Scientist: The target is a winged helix-turn-helix transcriptional regulator from Nitrospirota bacterium.

Target sequence: MARVEEIQTMNTARQNEDLKGVCKETAKLFKILSNSVRLEILCHILSRKEICVKNLTEFLGRRQANVSQHLAILRNTGIIDFTRRENYVCYFLKDKKLVKLLMEFKSTIGKSRMIDFCREDGRGILVEQKFKLITAK

Starting binder: SEAEKRRALSLVNYHIGEARKEIRKEERALRILRAQGAPRADQEEVAGDLAEDRQSLRFFYRDRRAIRAS

Predicted complex (target, then binder):
Amino acid sequence: MARVEEIQTMNTARQNEDLKGVCKETAKLFKILSNSVRLEILCHILSRKEICVKNLTEFLGRRQANVSQHLAILRNTGIIDFTRRENYVCYFLKDKKLVKLLMEFKSTIGKSRMIDFCREDGRGILVEQKFKLITAK
Amino acid sequence: SEAEKRRALSLVNYHIGEARKEIRKEERALRILRAQGAPRADQEEVAGDLAEDRQSLRFFYRDRRAIRAS
Repeated sequence: MARVEEIQTMNTARQNEDLKGVCKETAKLFKILSNSVRLEILCHILSRKEICVKNLTEFLGRRQANVSQHLAILRNTGIIDFTRRENYVCYFLKDKKLVKLLMEFKSTIGKSRMIDFCREDGRGILVEQKFKLITAK
Repeated sequence: SEAEKRRALSLVNYHIGEARKEIRKEERALRILRAQGAPRADQEEVAGDLAEDRQSLRFFYRDRRAIRAS
């Protein structure tokens, strides 16, 4: 009886510390994602598996230094990684769990402008197939 | 790891180089616009671009310092 209560107390304290840690990491992720330019970057990377900085700046219509700063932020947190080629740098999603999360957000929120945006270029890898099943409600 | 540090430095140095190239172009353009008496709006547009790119360059220098210190 006393031993069971002691174990339950220790498990509750451990659960609270685990929750605290998870909440801190979750808040950090949301802070990184709470920027429209970074969300656009992630959309383009998701749609194409990989995208080089030059192409990304063309699609976004933004100066390369600004785009590169956002790319560095995303890379420093482990969300994306890069491949260096002779004359350019290309980025891809490193965090597979984030890919699943982004797909669920798109499925829930936007069957809308984000899908049209990704489909507009016509050069994204199977973008329209990825978002065909996004339905209202 | 030492390999990951070298990768990170290679990347940030690439971004620094590209940002500095753009800043040099913008500085030259602004100098020409001012010498020609171009409209204030045109000058302010380039000056704004320059300020934004300088801010990004400062970010990259801070990032590089952090990588070197790791």

Colleague: Every structure here, and every gain, loss or tie, is computed rather than measured.

Scientist: What does E18K do in the binder's first helix?

Colleague: It is expected to hurt. Glutamate and lysine both just graze target Q64, so the contacts don't explain why.

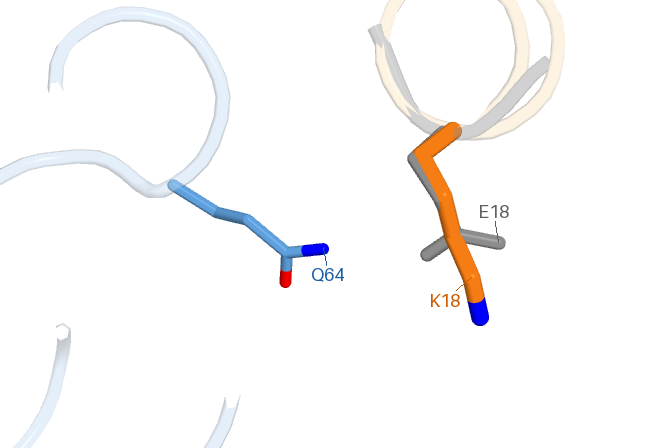
E18K beside target Q64, with the old side chain gray, the new one orange and target residues blue. Only one of the repeated predictions is pictured each time, with dashes for its possible hydrogen bonds; a bond that most other predictions lack is treated as absent in the text.

Scientist: And F60Y, in the second helix?

Colleague: That is predicted to diminish binding sharply. F60 rests against target S68 and Q69, whereas the tyrosine candidate has no reliable placement. The added hydroxyl may not fit there.

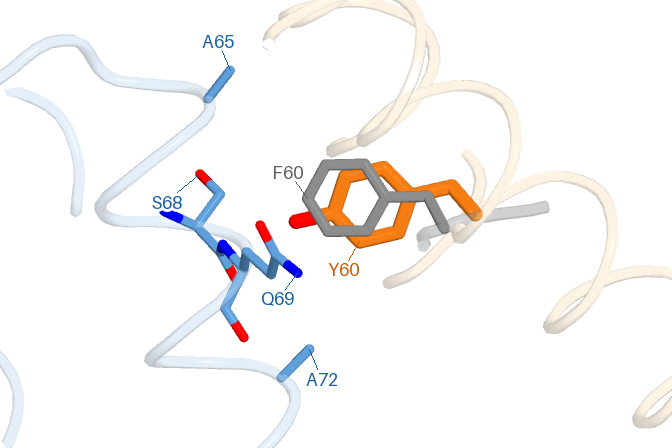
F60Y with target A65, S68, Q69 and A72.

Scientist: Suppose E18K comes with E26K?

Colleague: The pair is expected to hurt badly, more than E18K alone, and the binding mode becomes uncertain. Binder E26 lies at the edge of target R63, which might repel a lysine.

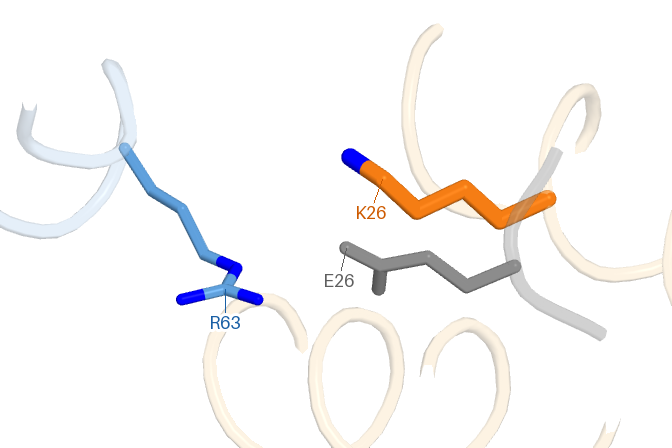
E26K near target R63.

Scientist: How about L11A with A19N?

Colleague: Predicted binding drops steeply. In the first helix, L11 nestles among target R75, F82, V89 and Y91; alanine reaches only F82. Position 19 still skims target A65, while the second helix loses contacts with target A65 and I73. An underfilled patch is plausible, though neither change is isolated.

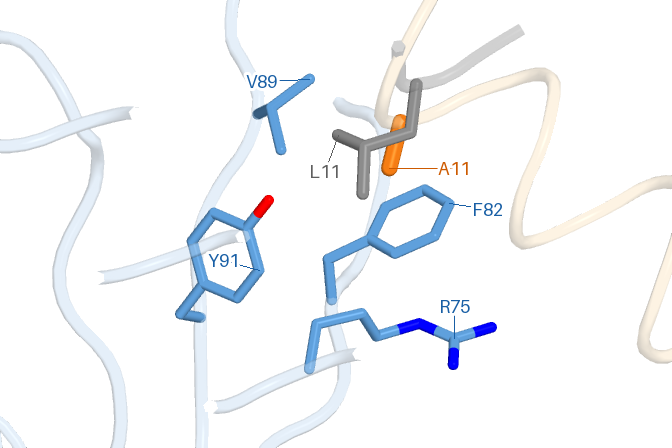
L11A among target R75, F82, V89 and Y91.

Scientist: What about S10A and F60A?

Colleague: They are expected to hurt greatly, leaving no dependable pose. Alanine can neither make S10's hydrogen bond to target R84 nor cover the surface under F60. Either loss could matter.

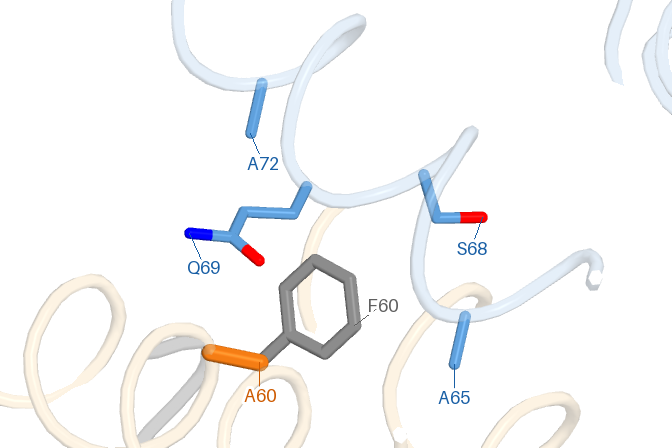
F60A with target A65, S68, Q69 and A72.

Scientist: And Y14G with E26K?

Colleague: This candidate is predicted to diminish binding severely, and cannot be placed with confidence. Y14 lies against target R84 and V89. Glycine removes that ring and tends to loosen helices, but E26K could share the blame.

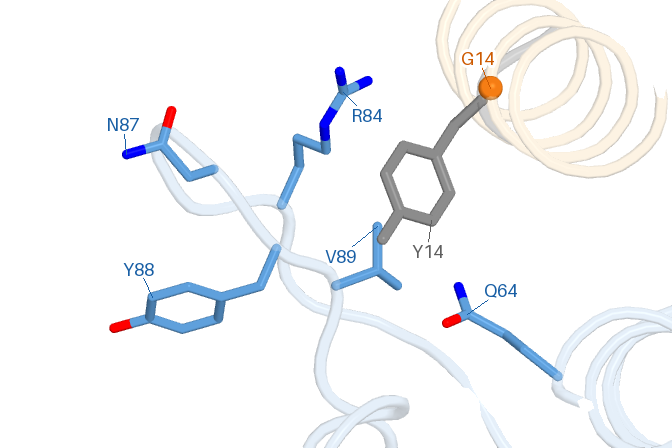
Y14G, laid onto the reference pose, with target Q64, R84, N87, Y88 and V89.

Scientist: What happens with E52D and D63E in the second helix?

Colleague: Binding is expected to stay about level, so the reference stands. Binder position 52 trades packing against target R63 for a salt bridge, and binder E63 keeps the hydrogen bond to target N76. Binder F59 loses touch with target I73. Keeping both charges may explain the tolerance.

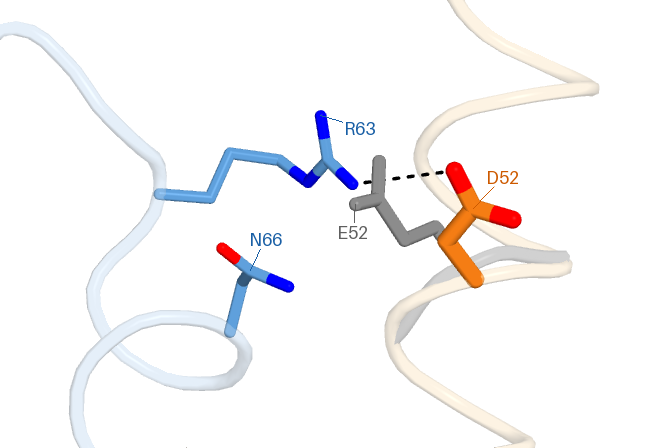
E52D beside target R63 and N66.

Scientist: And R7K with A19V?

Colleague: They are expected to hurt. Lysine keeps R7's salt bridge to target D81 and its contact with target F82, but loses the hydrogen bond to F82's backbone. V19 now leans on target A65, while the second helix lets go of target I73 and N76. Arginine's branched tip may matter, but the changes can't be separated.

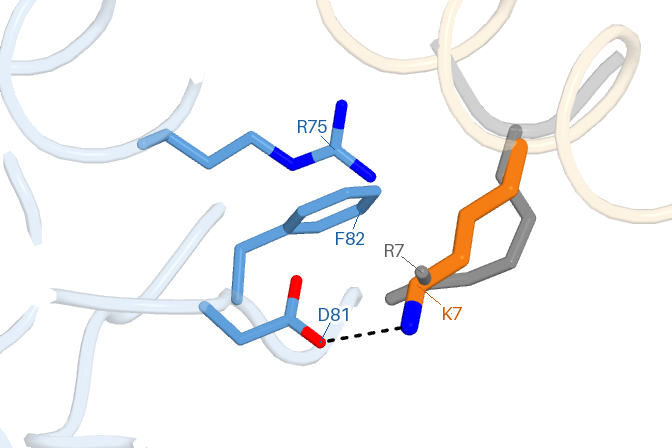
R7K with target R75, D81 and F82.

Scientist: How do D53Y and F59H fare?

Colleague: They are predicted to diminish binding greatly, with no trustworthy arrangement emerging. D53 pairs with target R63, and F59 covers target Q69, A72 and I73. Losing the charge or putting a more polar ring on that partly greasy surface could be responsible.

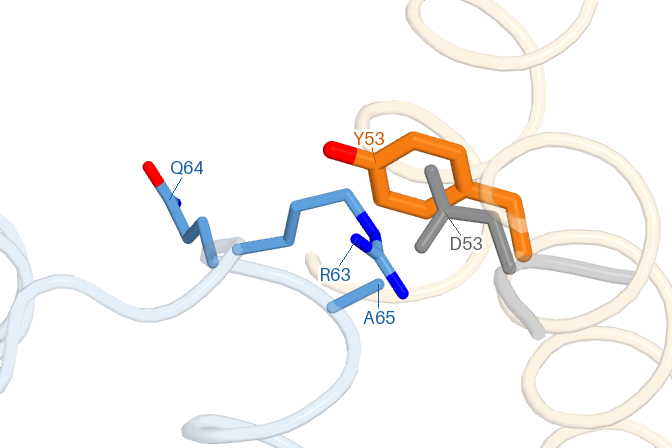
D53Y, laid onto the reference pose, with target R63, Q64 and A65.

Scientist: What about H15D, in the first helix?

Colleague: It is predicted to boost binding, and becomes the reference. Histidine touches target S68 and hydrogen-bonds to it and to target Y91. Aspartate keeps only the S68 bond, and binder E4 now sits near the like-charged target D81. These contacts don't account for the gain.

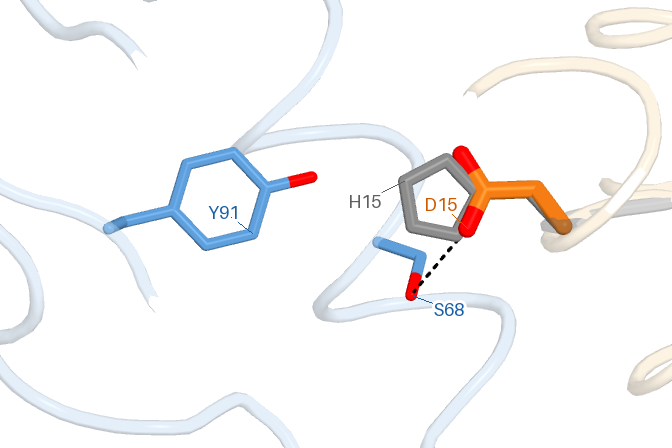
H15D with target S68 and Y91.

Scientist: On that reference, what do E52L and D53N do?

Colleague: They are expected to hurt considerably, and the pose becomes doubtful. E52 only brushes target R63 and N66 here, but D53 forms a salt bridge with R63. Neutralizing both acids probably leaves that arginine poorly matched.

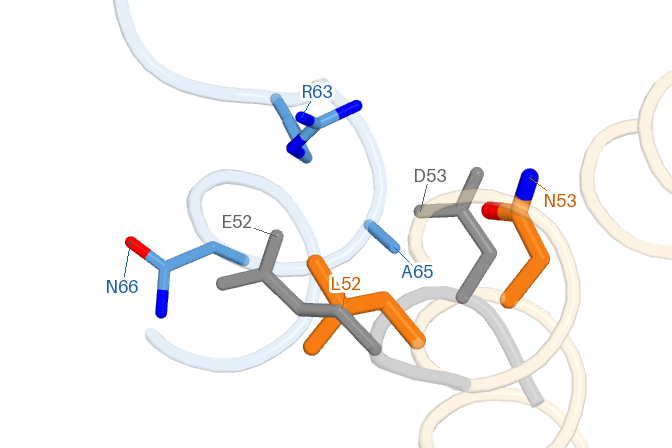
E52L and D53N with target R63, A65 and N66.

Scientist: And E26D with D49Y?

Colleague: This pair is expected to help, and joins H15D in the reference. E26 by now has a salt bridge with target R63; aspartate keeps it and also touches target F131. In the second helix, Y49 gives up aspartate's salt bridge to R63 but still lies against it, and reaches target V127 and F131.

Binder A29 also meets F131, L33 meets target I134, and E45 pairs with target K130, while the E4 repulsion disappears. Covering this nonpolar patch plausibly explains the gain, though neither change can claim it alone.

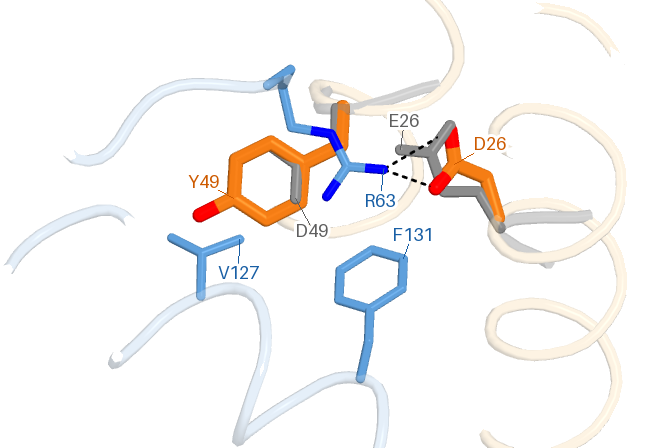
D49Y and E26D with target R63, V127 and F131, the old binder laid onto the new pose.

Scientist: What follows from R7Y and F60Q?

Colleague: A large fall in predicted binding, with no settled pose. Tyrosine cannot reproduce R7's salt bridge to target D81, and glutamine removes the ring lying over target S68 and Q69. Both may contribute.

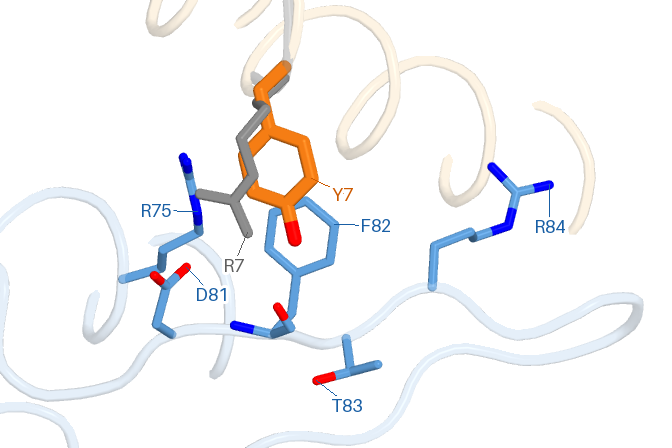
R7Y, laid onto the reference pose, with target R75, D81, F82, T83 and R84.

Scientist: How about A8L with L11F?

Colleague: They are expected to hurt substantially. L8 presses on target R75, which alanine hardly reaches, and F11 adds target Y91 to leucine's partners. Yet binder Y14 loses target R84 and V89. The combined bulk may push the first helix out of position.

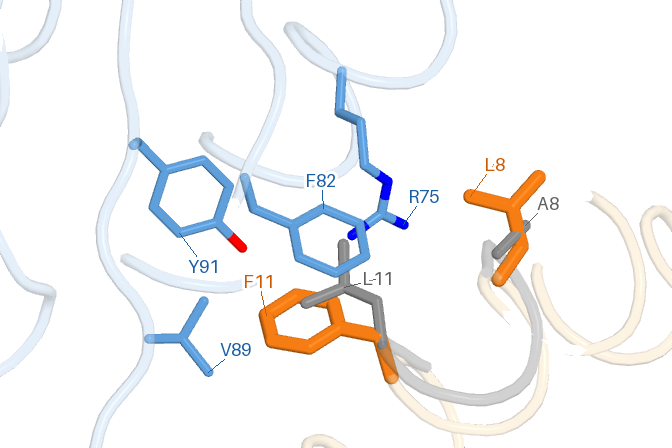
L11F and A8L with target R75, F82, V89 and Y91.

Scientist: And R7W with E45V?

Colleague: These are predicted to diminish binding markedly. Tryptophan stays against target F82 but loses the backbone hydrogen bond and the salt bridge to target D81. Valine drops E45's pairing with target K130 and finds no steady partner. Removing these charge pairs probably outweighs relieving R7's repulsion from target R75.

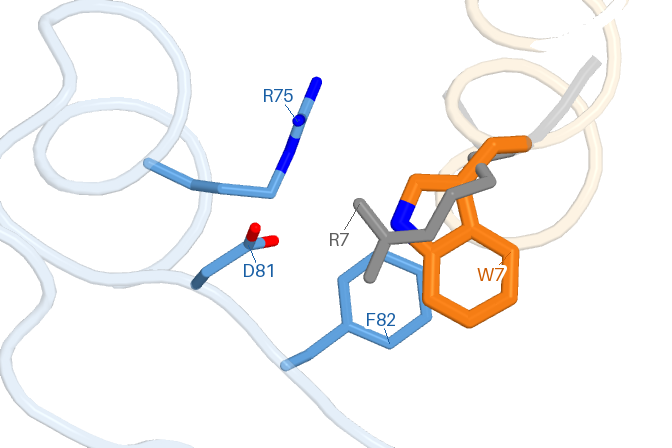
R7W with target R75, D81 and F82.

Scientist: What does L11I do?

Colleague: It is expected to make little difference, and is not carried forward. Isoleucine touches target R75, F82 and V89 as leucine does, suggesting that similar size and greasiness suffice. Binder D63 gains a salt bridge to R75 and binder R7 no longer sits close to that arginine, without a clear benefit.

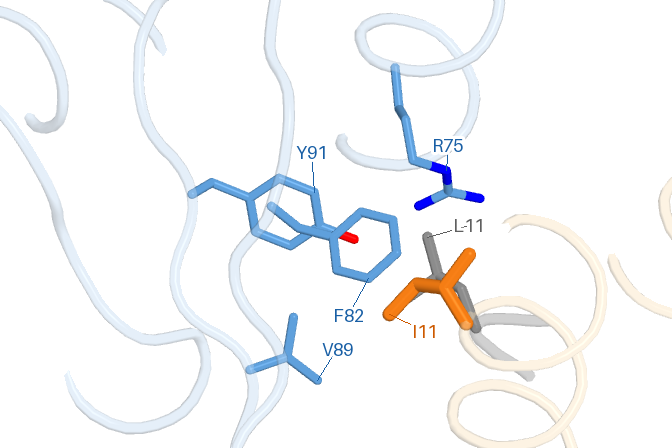
L11I with target R75, F82, V89 and Y91.

Scientist: And E52W?

Colleague: It is expected to hurt a great deal. E52 now rests against target R63 and N66; tryptophan keeps only R63. Binder S56 gains a hydrogen bond to the backbone of target A65, but binder A29 loses target F131. A bulky, uncharged ring seems ill suited to this polar spot.

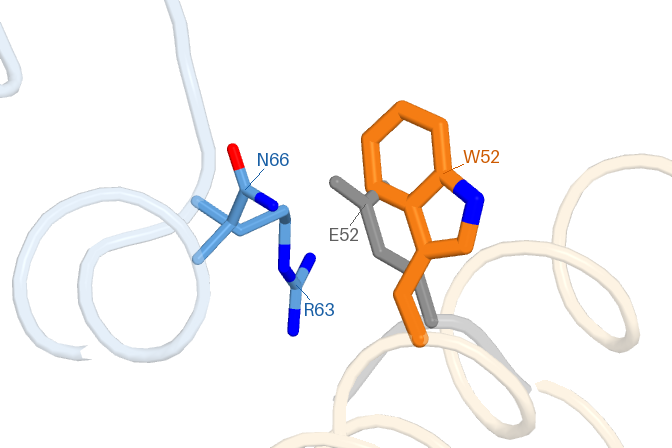
E52W beside target R63 and N66.

Scientist: Which design comes out best overall?

Colleague: The one carrying H15D, E26D and D49Y. It is predicted to bind far better than the start, with a confidently modelled interface.

Its sequence: SEAEKRRALSLVNYDIGEARKEIRKDERALRILRAQGAPRADQEEVAGYLAEDRQSLRFFYRDRRAIRAS

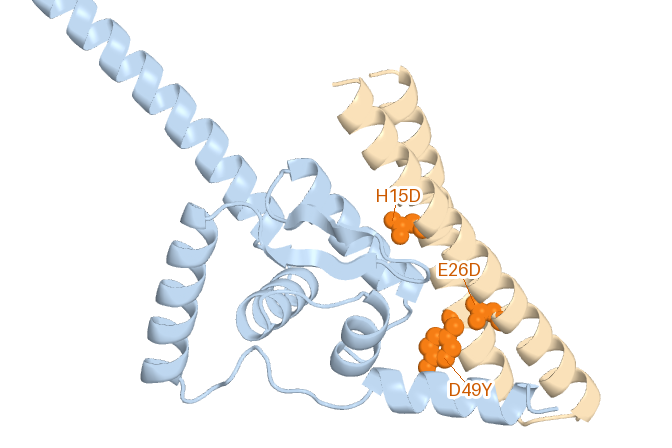
The final complex, with the target pale blue, the binder pale orange and side chains that differ from the start as orange spheres.

Scientist: So what does this target want from a binder?

Colleague: The predictions favor acids around target R63, supplied by binder E22, D26, E52 and D53. Beside them, binder Y49, A29, I32 and L33 offer largely nonpolar cover for target V127, F131 and I134, with binder E45 pairing with target K130.

Along the first helix, they favor arginine at 7 for target D81 and the F82 backbone, leucine or isoleucine at 11 for target F82 and V89, tyrosine at 14 for target R84 and V89, and aspartate over histidine at 15. Along the second, they favor keeping F59 and F60 over the target helix spanning S68 to I73, with an acid at binder 63 for target N76.

They disfavor lysine at binder 18 or 26, tryptophan at 52 and even an added hydroxyl at 60. Replacing R7, shrinking L11 or Y14, crowding positions 8 and 11, and neutralizing 52 and 53 together also look unfavorable, though that evidence comes from paired changes.